The target was a bacterial protein annotated as phosphoglycerate kinase. Its binding site combined strands bearing hydrophobic side chains, a charged helix face and several acidic loops.

Target sequence: MGLDMYAMISDESFEREVDFKPGQDMGELHYWRKHPNLHGWMKTLYFEKGGEQQDFNCTPVTLTEADLARLEADIKAGNLPPTEGFFFGASDGSESEDDLAFIAKAREAIADGDTVFYYAWW

Starting nanobody sequence: QVQLQESGGGLVQAGGSLRLSCTTSGFKGKPYQLSWFRQAPGEEREFVGAIGYYVDYLDYADSVKGRFTISRDNAKNTFYLQMNSLKTEDTAVYYCAAKRGSLRFGRDPDEFDYWGQGTQVTVSS

The two are predicted to dock like this:
Amino acid sequence: MGLDMYAMISDESFEREVDFKPGQDMGELHYWRKHPNLHGWMKTLYFEKGGEQQDFNCTPVTLTEADLARLEADIKAGNLPPTEGFFFGASDGSESEDDLAFIAKAREAIADGDTVFYYAWW
Amino acid sequence: QVQLQESGGGLVQAGGSLRLSCTTSGFKGKPYQLSWFRQAPGEEREFVGAIGYYVDYLDYADSVKGRFTISRDNAKNTFYLQMNSLKTEDTAVYYCAAKRGSLRFGRDPDEFDYWGQGTQVTVSS
């Protein structure tokens, strides 16, 4: 039990950036477990994009190049929002290198024309 | 134009080792799965093993587990099949293949979009 976090890729186009239903042709791009401050950053983005699921559980948010540039800046500045949740664990600051590796992969996928989205469940 | 080119095939004695290379070019992005297949005369193309590009994924056919290792060198756009403890039944044409249109891992050759020309491996007793 606990926070499982995924970045996924798909070759589909979706009409919405949040709360869409991914198709069967999607692949895992990156995985985190119990990195709540990243999850909190994604939750803020989700609601900025008009997300309707108040618990931000089992629902996607698309990550664009502009979103990734924001995330990269926040990671480099140490500005991921402190975030708590039952069974979320704690972000301890050691995650930055892995987070930047994710961003590089996501940019590569977007340049190839794929959609990248974040999805988590707990 | 996507191209895959195998190299490193040849004749080797049973118990020996051989390393195959597959150089990829022409991808706009990156393939989701890279795989090795083989085909002996009169037989269907058989899955040998696979490696993921974006995630740490490795899969091997039961017949080669513990003897064959797949690796990649992203700087050279090349992935490898290291074959150890070779047996005469490993004799086949070996193909590298890439999956780009389907974003799932799998073993079914019909799901692979791009194929190399093949390289012969012959294991003598």

None of these binders was made or tested, and all structures and outcomes are predictions. Numbering runs sequentially along each chain, without an antibody scheme.

In the starting model, the binder's CDR1 lay against target G27, E28, E108 and D112. CDR2 bridged the target's strands and helix, while CDR3 reached target I9, S10, D114 and the loop around D25. This design served as the current lead until a mutant surpassed it.

## Mutant 1: positions 29 and 54

The model combined G to Y at position 29 with Y to K at position 54, and binding appeared impaired. Binder G29 had made a backbone hydrogen bond to target D112, and binder Y54 had rested against target I9, L29 and K105. The mutant could not be placed reliably, but lysine plausibly suited neither the hydrophobic patch nor its positive neighbor.

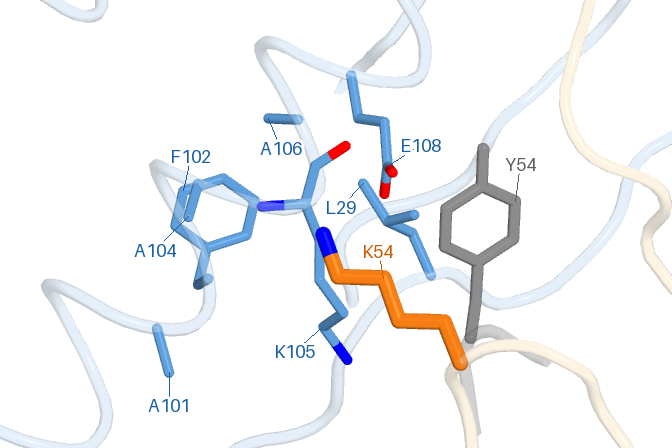
Y to K at position 54, overlaid on the lead's pose near target L29 and K105, with the old side chain gray, the new one orange and target residues blue. Each close-up shows one of several predicted models, with close polar atoms joined by dashes; only those that persist from model to model count as bonds in the text.

## Mutant 2: positions 54 and 99

With Y to F at position 54 and K to R at position 99, predicted binding went down. Phenylalanine kept the ring that had met the target's hydrophobic patch, and binder K99 had made no lasting contact. No dependable pose emerged, and the old contacts did not explain why such conservative mutations hurt.

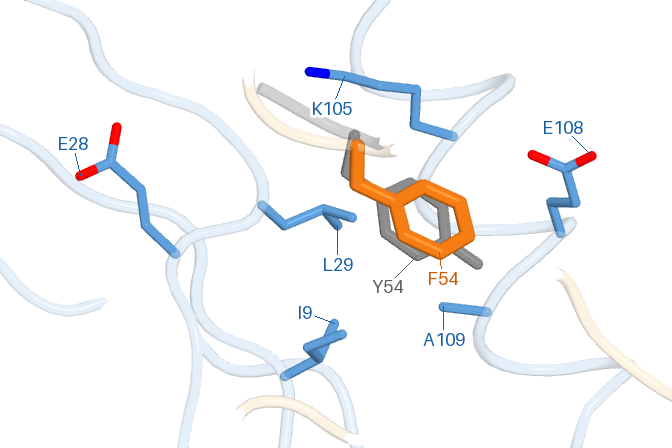
Y to F at position 54, overlaid on the lead's pose near target I9, L29 and K105.

## Mutant 3: positions 100 and 104

The mutant with R to T at position 100 and R to L at position 104 was predicted to bind less strongly. Binder R100 had formed a salt bridge with target D114, and binder R104 with target D25. The new arrangement was uncertain, but neither replacement could supply a charge for these acidic loops.

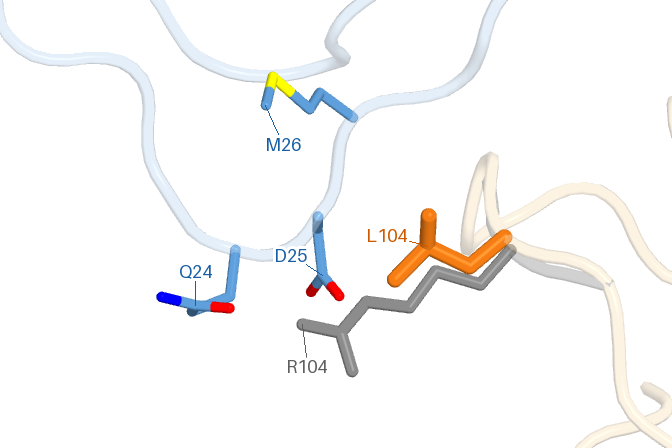
R to L at position 104, overlaid on the lead's pose near target Q24, D25 and M26.

## Mutant 4: positions 53 and 103

The binder was modified through Y to N at position 53 and L to I at position 103, and its computed affinity fell. Binder Y53 had leaned on and hydrogen-bonded to target E108, while binder L103 had covered target I9, S10 and M26. Asparagine's shorter reach or isoleucine's different branching may have spoiled the fit, though the pose was unresolved.

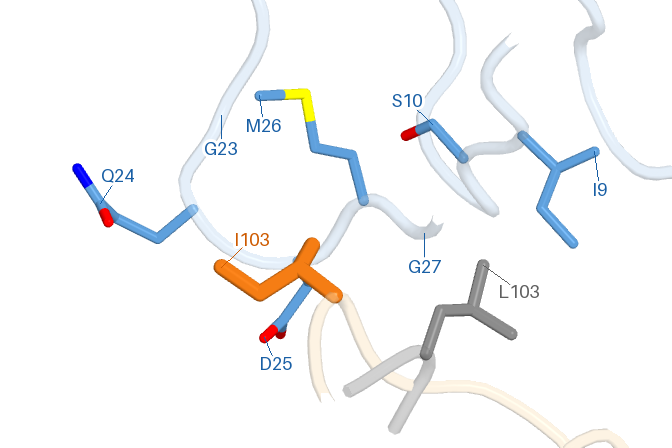
L to I at position 103, overlaid on the lead's pose near target I9, S10 and M26.

## Mutant 5: positions 28 and 104

Modeled here were K to D at position 28 and R to I at position 104, which appeared to impair binding. Binder K28 had only grazed target D112, whereas binder R104 had engaged target D25 and the Q24 backbone. With no trustworthy pose, repulsion between the new aspartate and target D112 remained just one possible cause.

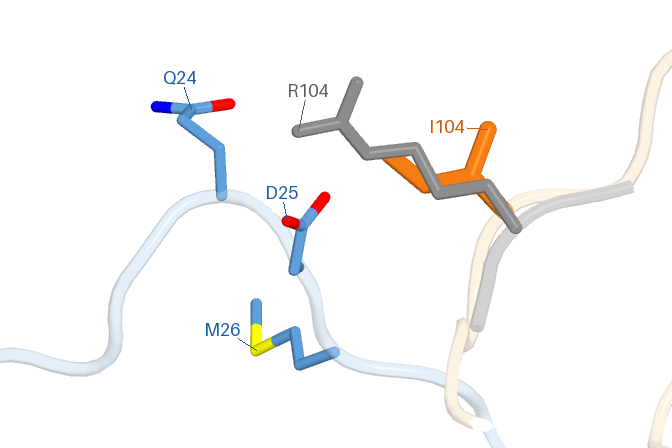
R to I at position 104, overlaid on the lead's pose near target Q24, D25 and M26.

## Mutant 6: positions 29 and 54

Expected binding dropped with G to P at position 29 and Y to L at position 54. Both original residues had made backbone hydrogen bonds, to target D112 and K105 respectively. The new contacts were uncertain, but proline may have constrained the loop, and leucine offered less packing surface than tyrosine.

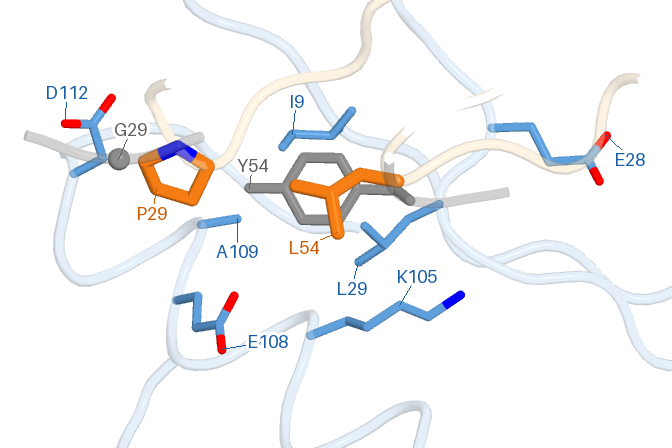
G to P at position 29 and Y to L at position 54, with target L29, K105 and D112.

## Mutant 7: positions 54 and 103

The mutant carrying Y to T at position 54 and L to H at position 103 was expected to bind more weakly. Both original side chains had touched target I9. Their more polar replacements could not be confidently located and were perhaps poorer partners for that hydrophobic surface.

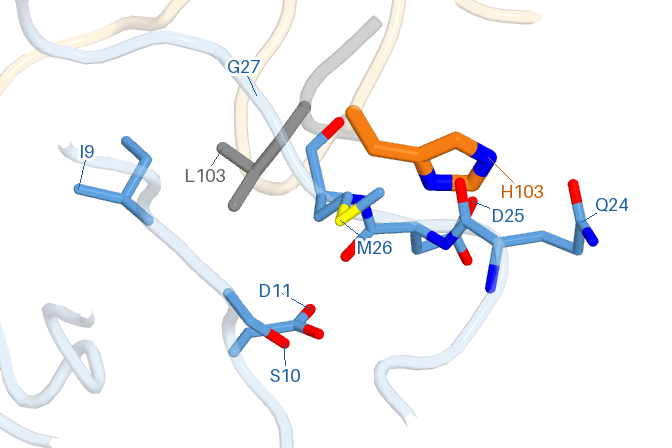
L to H at position 103, overlaid on the lead's pose near target I9, S10 and M26.

## Mutant 8: positions 32 and 53

The binder received Y to N at position 32 and Y to K at position 53, and its predicted affinity fell. Binder Y32 had lain over target G27 and hydrogen-bonded to the target's E28 backbone, while binder Y53 had held target E108. Losing either contact could have contributed, although no clear binding mode emerged.

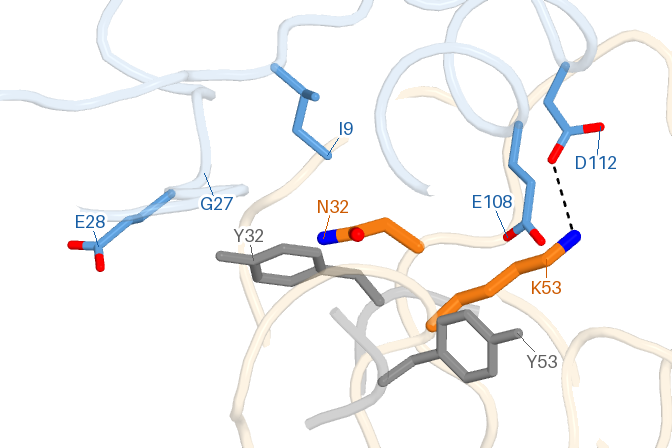
Y to N at position 32 and Y to K at position 53, with target G27, E28 and E108.

## Mutant 9: positions 53 and 104

This model paired Y to I at position 53 with R to S at position 104, and binding appeared to suffer. Isoleucine lacked tyrosine's hydroxyl for bonding to target E108, and serine could not replace arginine's salt bridge with target D25. The pose was unreliable, and neither mutation could be singled out.

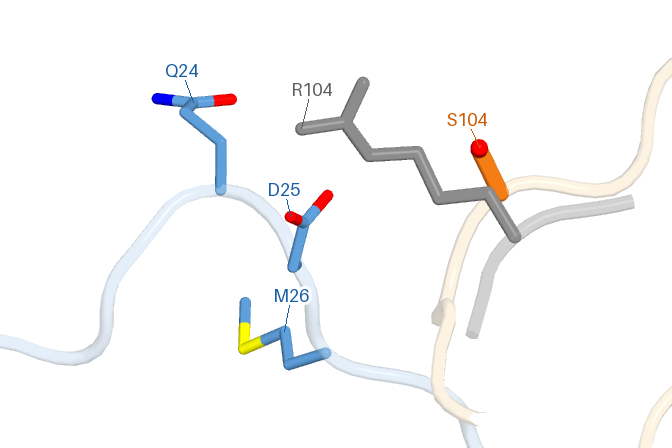
R to S at position 104, overlaid on the lead's pose near target Q24, D25 and M26.

## Mutant 10: positions 99 and 103

With K to R at position 99 and L to S at position 103, computed binding declined. The new geometry was uncertain, but small, polar serine probably could not cover target I9 and M26 as leucine had. Although binder K99 had no steady partner, arginine there also featured in mutant 2 and may have carried its own cost. The starting design remained the current lead.

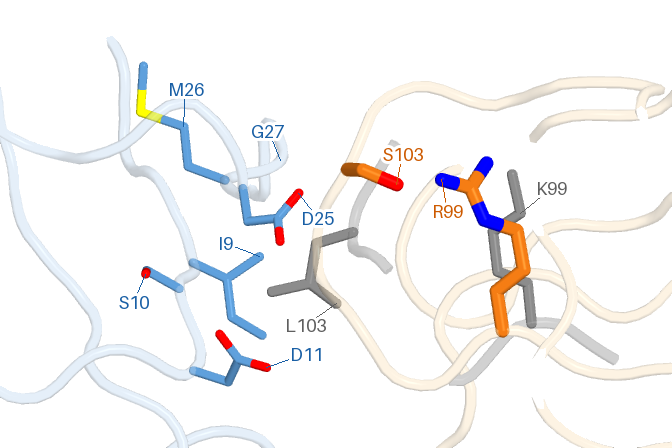
K to R at position 99 and L to S at position 103, with target I9, S10 and M26.

## Mutant 11: positions 103 and 104

The mutant with L to F at position 103 and R to E at position 104 was predicted to bind far more strongly. Binder F103 kept leucine's contacts with target I9, S10 and M26 and spread onto D11, D25 and G27. Binder E104 gave up arginine's bonds to target Q24 and D25 and found no stable partner. Elsewhere, packing was lost between binder K30 and target E108, and between binder Y54 and target K105.

The broad aromatic contact was a plausible source of the gain, though neither mutation was tried alone. Arginine at position 104 was evidently dispensable in this setting. Both mutations were carried forward in the current lead.

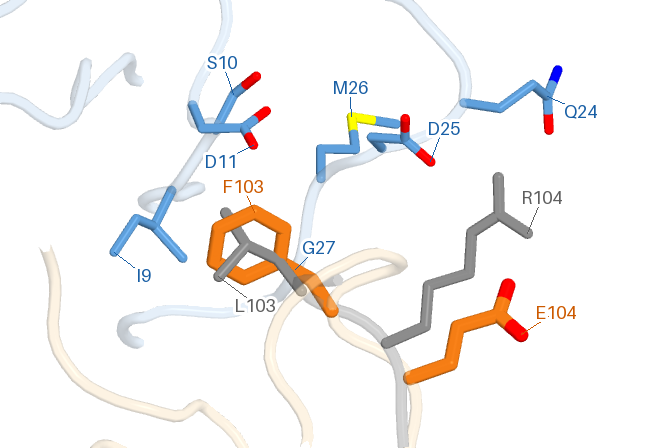
L to F at position 103 and R to E at position 104, with target I9, S10, D25 and M26.

## Mutant 12: positions 32 and 101

The binder was altered through Y to Q at position 32 and G to L at position 101, and its predicted affinity rose sharply. Binder Q32 preserved the contact with target G27 and the hydrogen bond to the E28 backbone, and also reached I9. Where binder G101 had merely brushed target D25, leucine settled against target I9, D25 and M26.

CDR3 rearranged as well. Binder F103 left target I9 and S10 and now lay against Y6, M8 and E28, while binder S102 gained a backbone-to-backbone hydrogen bond with target E28. In CDR2, Y54 regained its packing against target K105. Leucine seemed to take over phenylalanine's former place, letting the loop cover more of the strands. This mutant became the current lead.

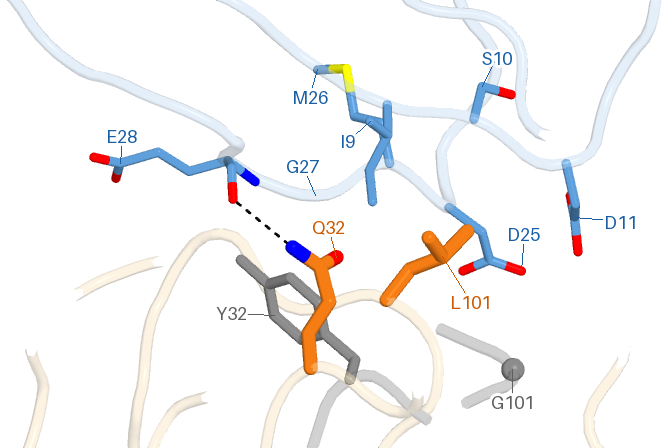
Y to Q at position 32 and G to L at position 101, with target I9, M26, G27 and E28.

## Mutant 13: positions 53 and 54

Modeled next were Y to D at position 53 and Y to H at position 54, which appeared to impair binding severely. The tyrosines had spanned target I9, L29, K105 and E108. No credible pose remained, but aspartate may have repelled target E108, and histidine offered a smaller, more polar ring.

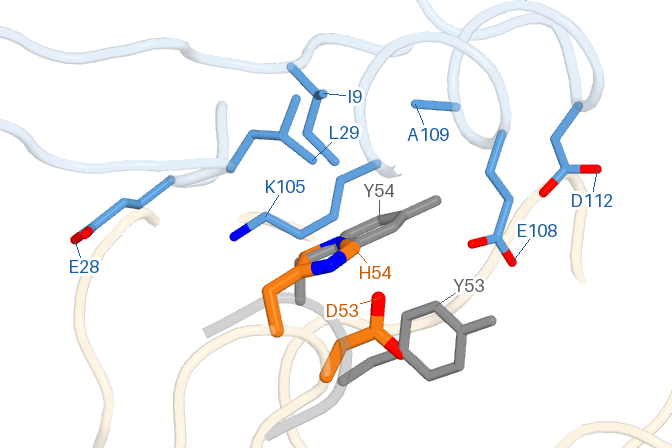
Y to D at position 53 and Y to H at position 54, overlaid on the lead's pose near target L29, K105 and E108.

## Mutant 14: positions 29 and 103

With G to S at position 29 and F to L at position 103, predicted binding went down. Binder S29 hydrogen-bonded to target D114, which glycine had only skimmed. Binder L103 abandoned target Y6, M8 and E28 for packing and a backbone hydrogen bond at M26.

Despite some gains nearby, binder R100 lost its salt bridge, and binder Q32 and Y53 lost packing against target I9 and E108 respectively. The aromatic ring may have helped to seat the whole interface, though serine's effect could not be separated.

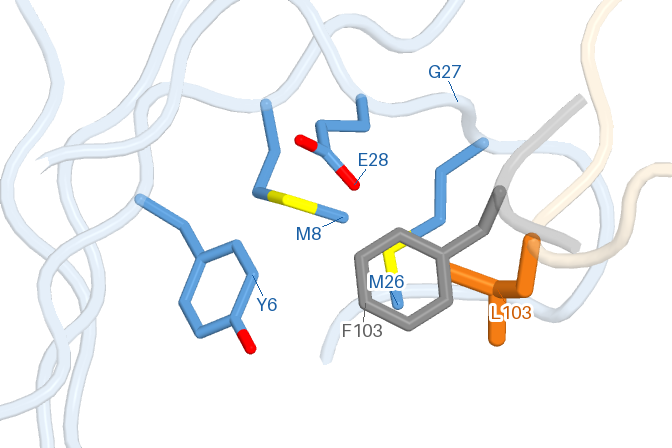
F to L at position 103, with target Y6, M8, M26 and E28.

## Mutant 15: positions 32 and 101

The mutant bearing Q to Y at position 32 and L to F at position 101 was expected to bind far less strongly. The restored tyrosine scarcely reached target E28, losing glutamine's packing and hydrogen bond. Binder F101 added target S10 and D11 to leucine's contacts, but binder F103 slid off target Y6 and E28 onto M26. Since tyrosine had fitted in earlier leads, the bulkier residue at position 101 may have crowded its neighbors.

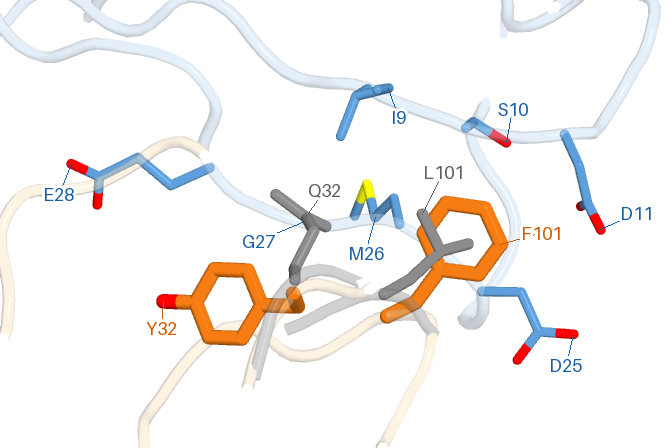
Q to Y at position 32 and L to F at position 101, with target I9, D11, M26 and E28.

## Mutant 16: positions 54 and 100

The binder took on Y to Q at position 54 and R to I at position 100, and its computed affinity fell steeply. These mutations removed the ring lying against target I9, L29 and K105 and the charge paired with target D114. Either loss could have mattered, and the resulting pose was too uncertain to interpret.

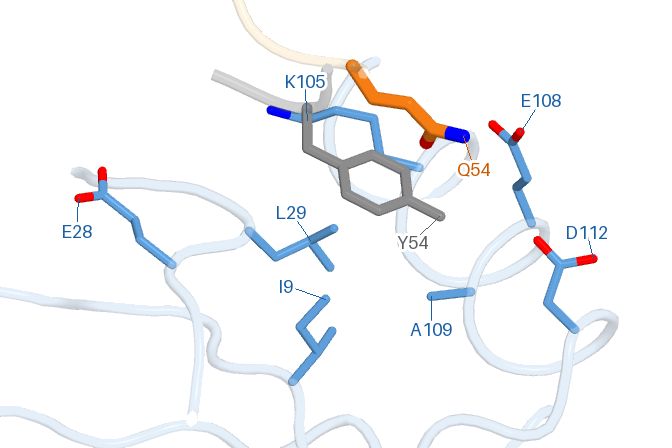
Y to Q at position 54, overlaid on the lead's pose near target I9, L29 and K105.

## Mutant 17: positions 30 and 53

The model joined K to R at position 30 with Y to K at position 53, and binding appeared weaker. Binder R30 kept lysine's salt bridges with target E108 and D112 and added packing against D112. Binder K53 exchanged tyrosine's hydrogen bond and packing at target E108 for a salt bridge. Another ion pair with an already partnered glutamate perhaps could not repay the loss of the ring, and the current lead stood.

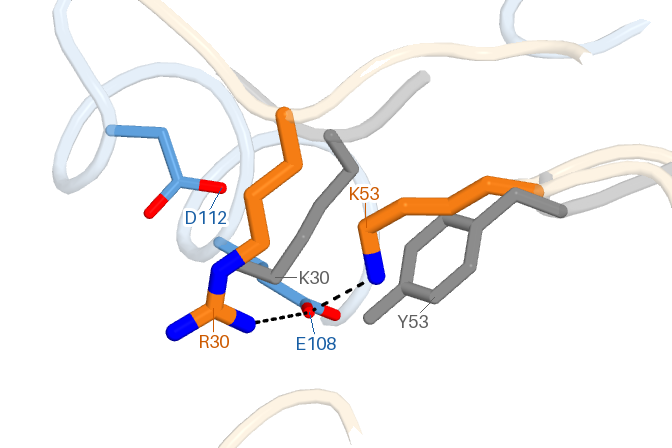
K to R at position 30 and Y to K at position 53, with target E108 and D112.

## The resulting design

The best design was mutant 12, predicted to bind far better than the start. It carried Y to Q at position 32, G to L at position 101, L to F at position 103 and R to E at position 104.

Final sequence: QVQLQESGGGLVQAGGSLRLSCTTSGFKGKPQQLSWFRQAPGEEREFVGAIGYYVDYLDYADSVKGRFTISRDNAKNTFYLQMNSLKTEDTAVYYCAAKRLSFEFGRDPDEFDYWGQGTQVTVSS

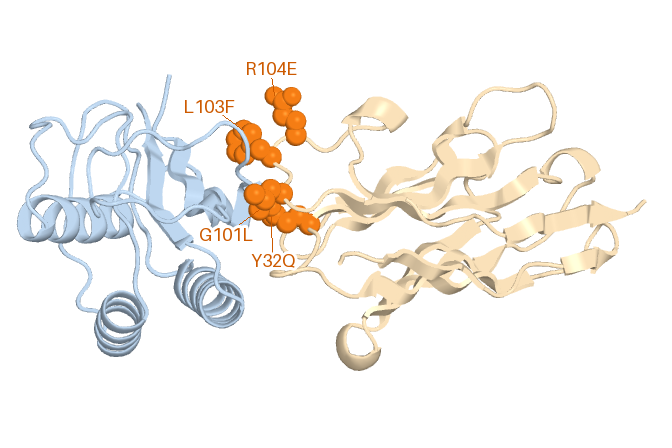
The whole final complex, with the target pale blue, the binder pale orange and side chains that differ from the start as orange spheres.

The predictions favored hydrophobic coverage of the target's strands and adjoining loop: leucine at binder position 101 against target I9 and M26, and phenylalanine at binder position 103 against target Y6 and M8. Glutamine at binder position 32 and the backbone of binder S102 secured this patch through hydrogen bonds to the target's E28 backbone. Tyrosines were preferred at binder positions 53 and 54, where they met the helix. Positive side chains at binder positions 30 and 100 complemented target E108, D112 and D114, whereas binder position 104 did not need one.

Because the mutations came in pairs, the preference at any single position remained an inference. On that basis, the predictions argued against replacing either CDR2 tyrosine, removing the charge at binder position 100, introducing arginine at 99, shrinking the side chain at 103, or placing aromatic rings at both 32 and 101.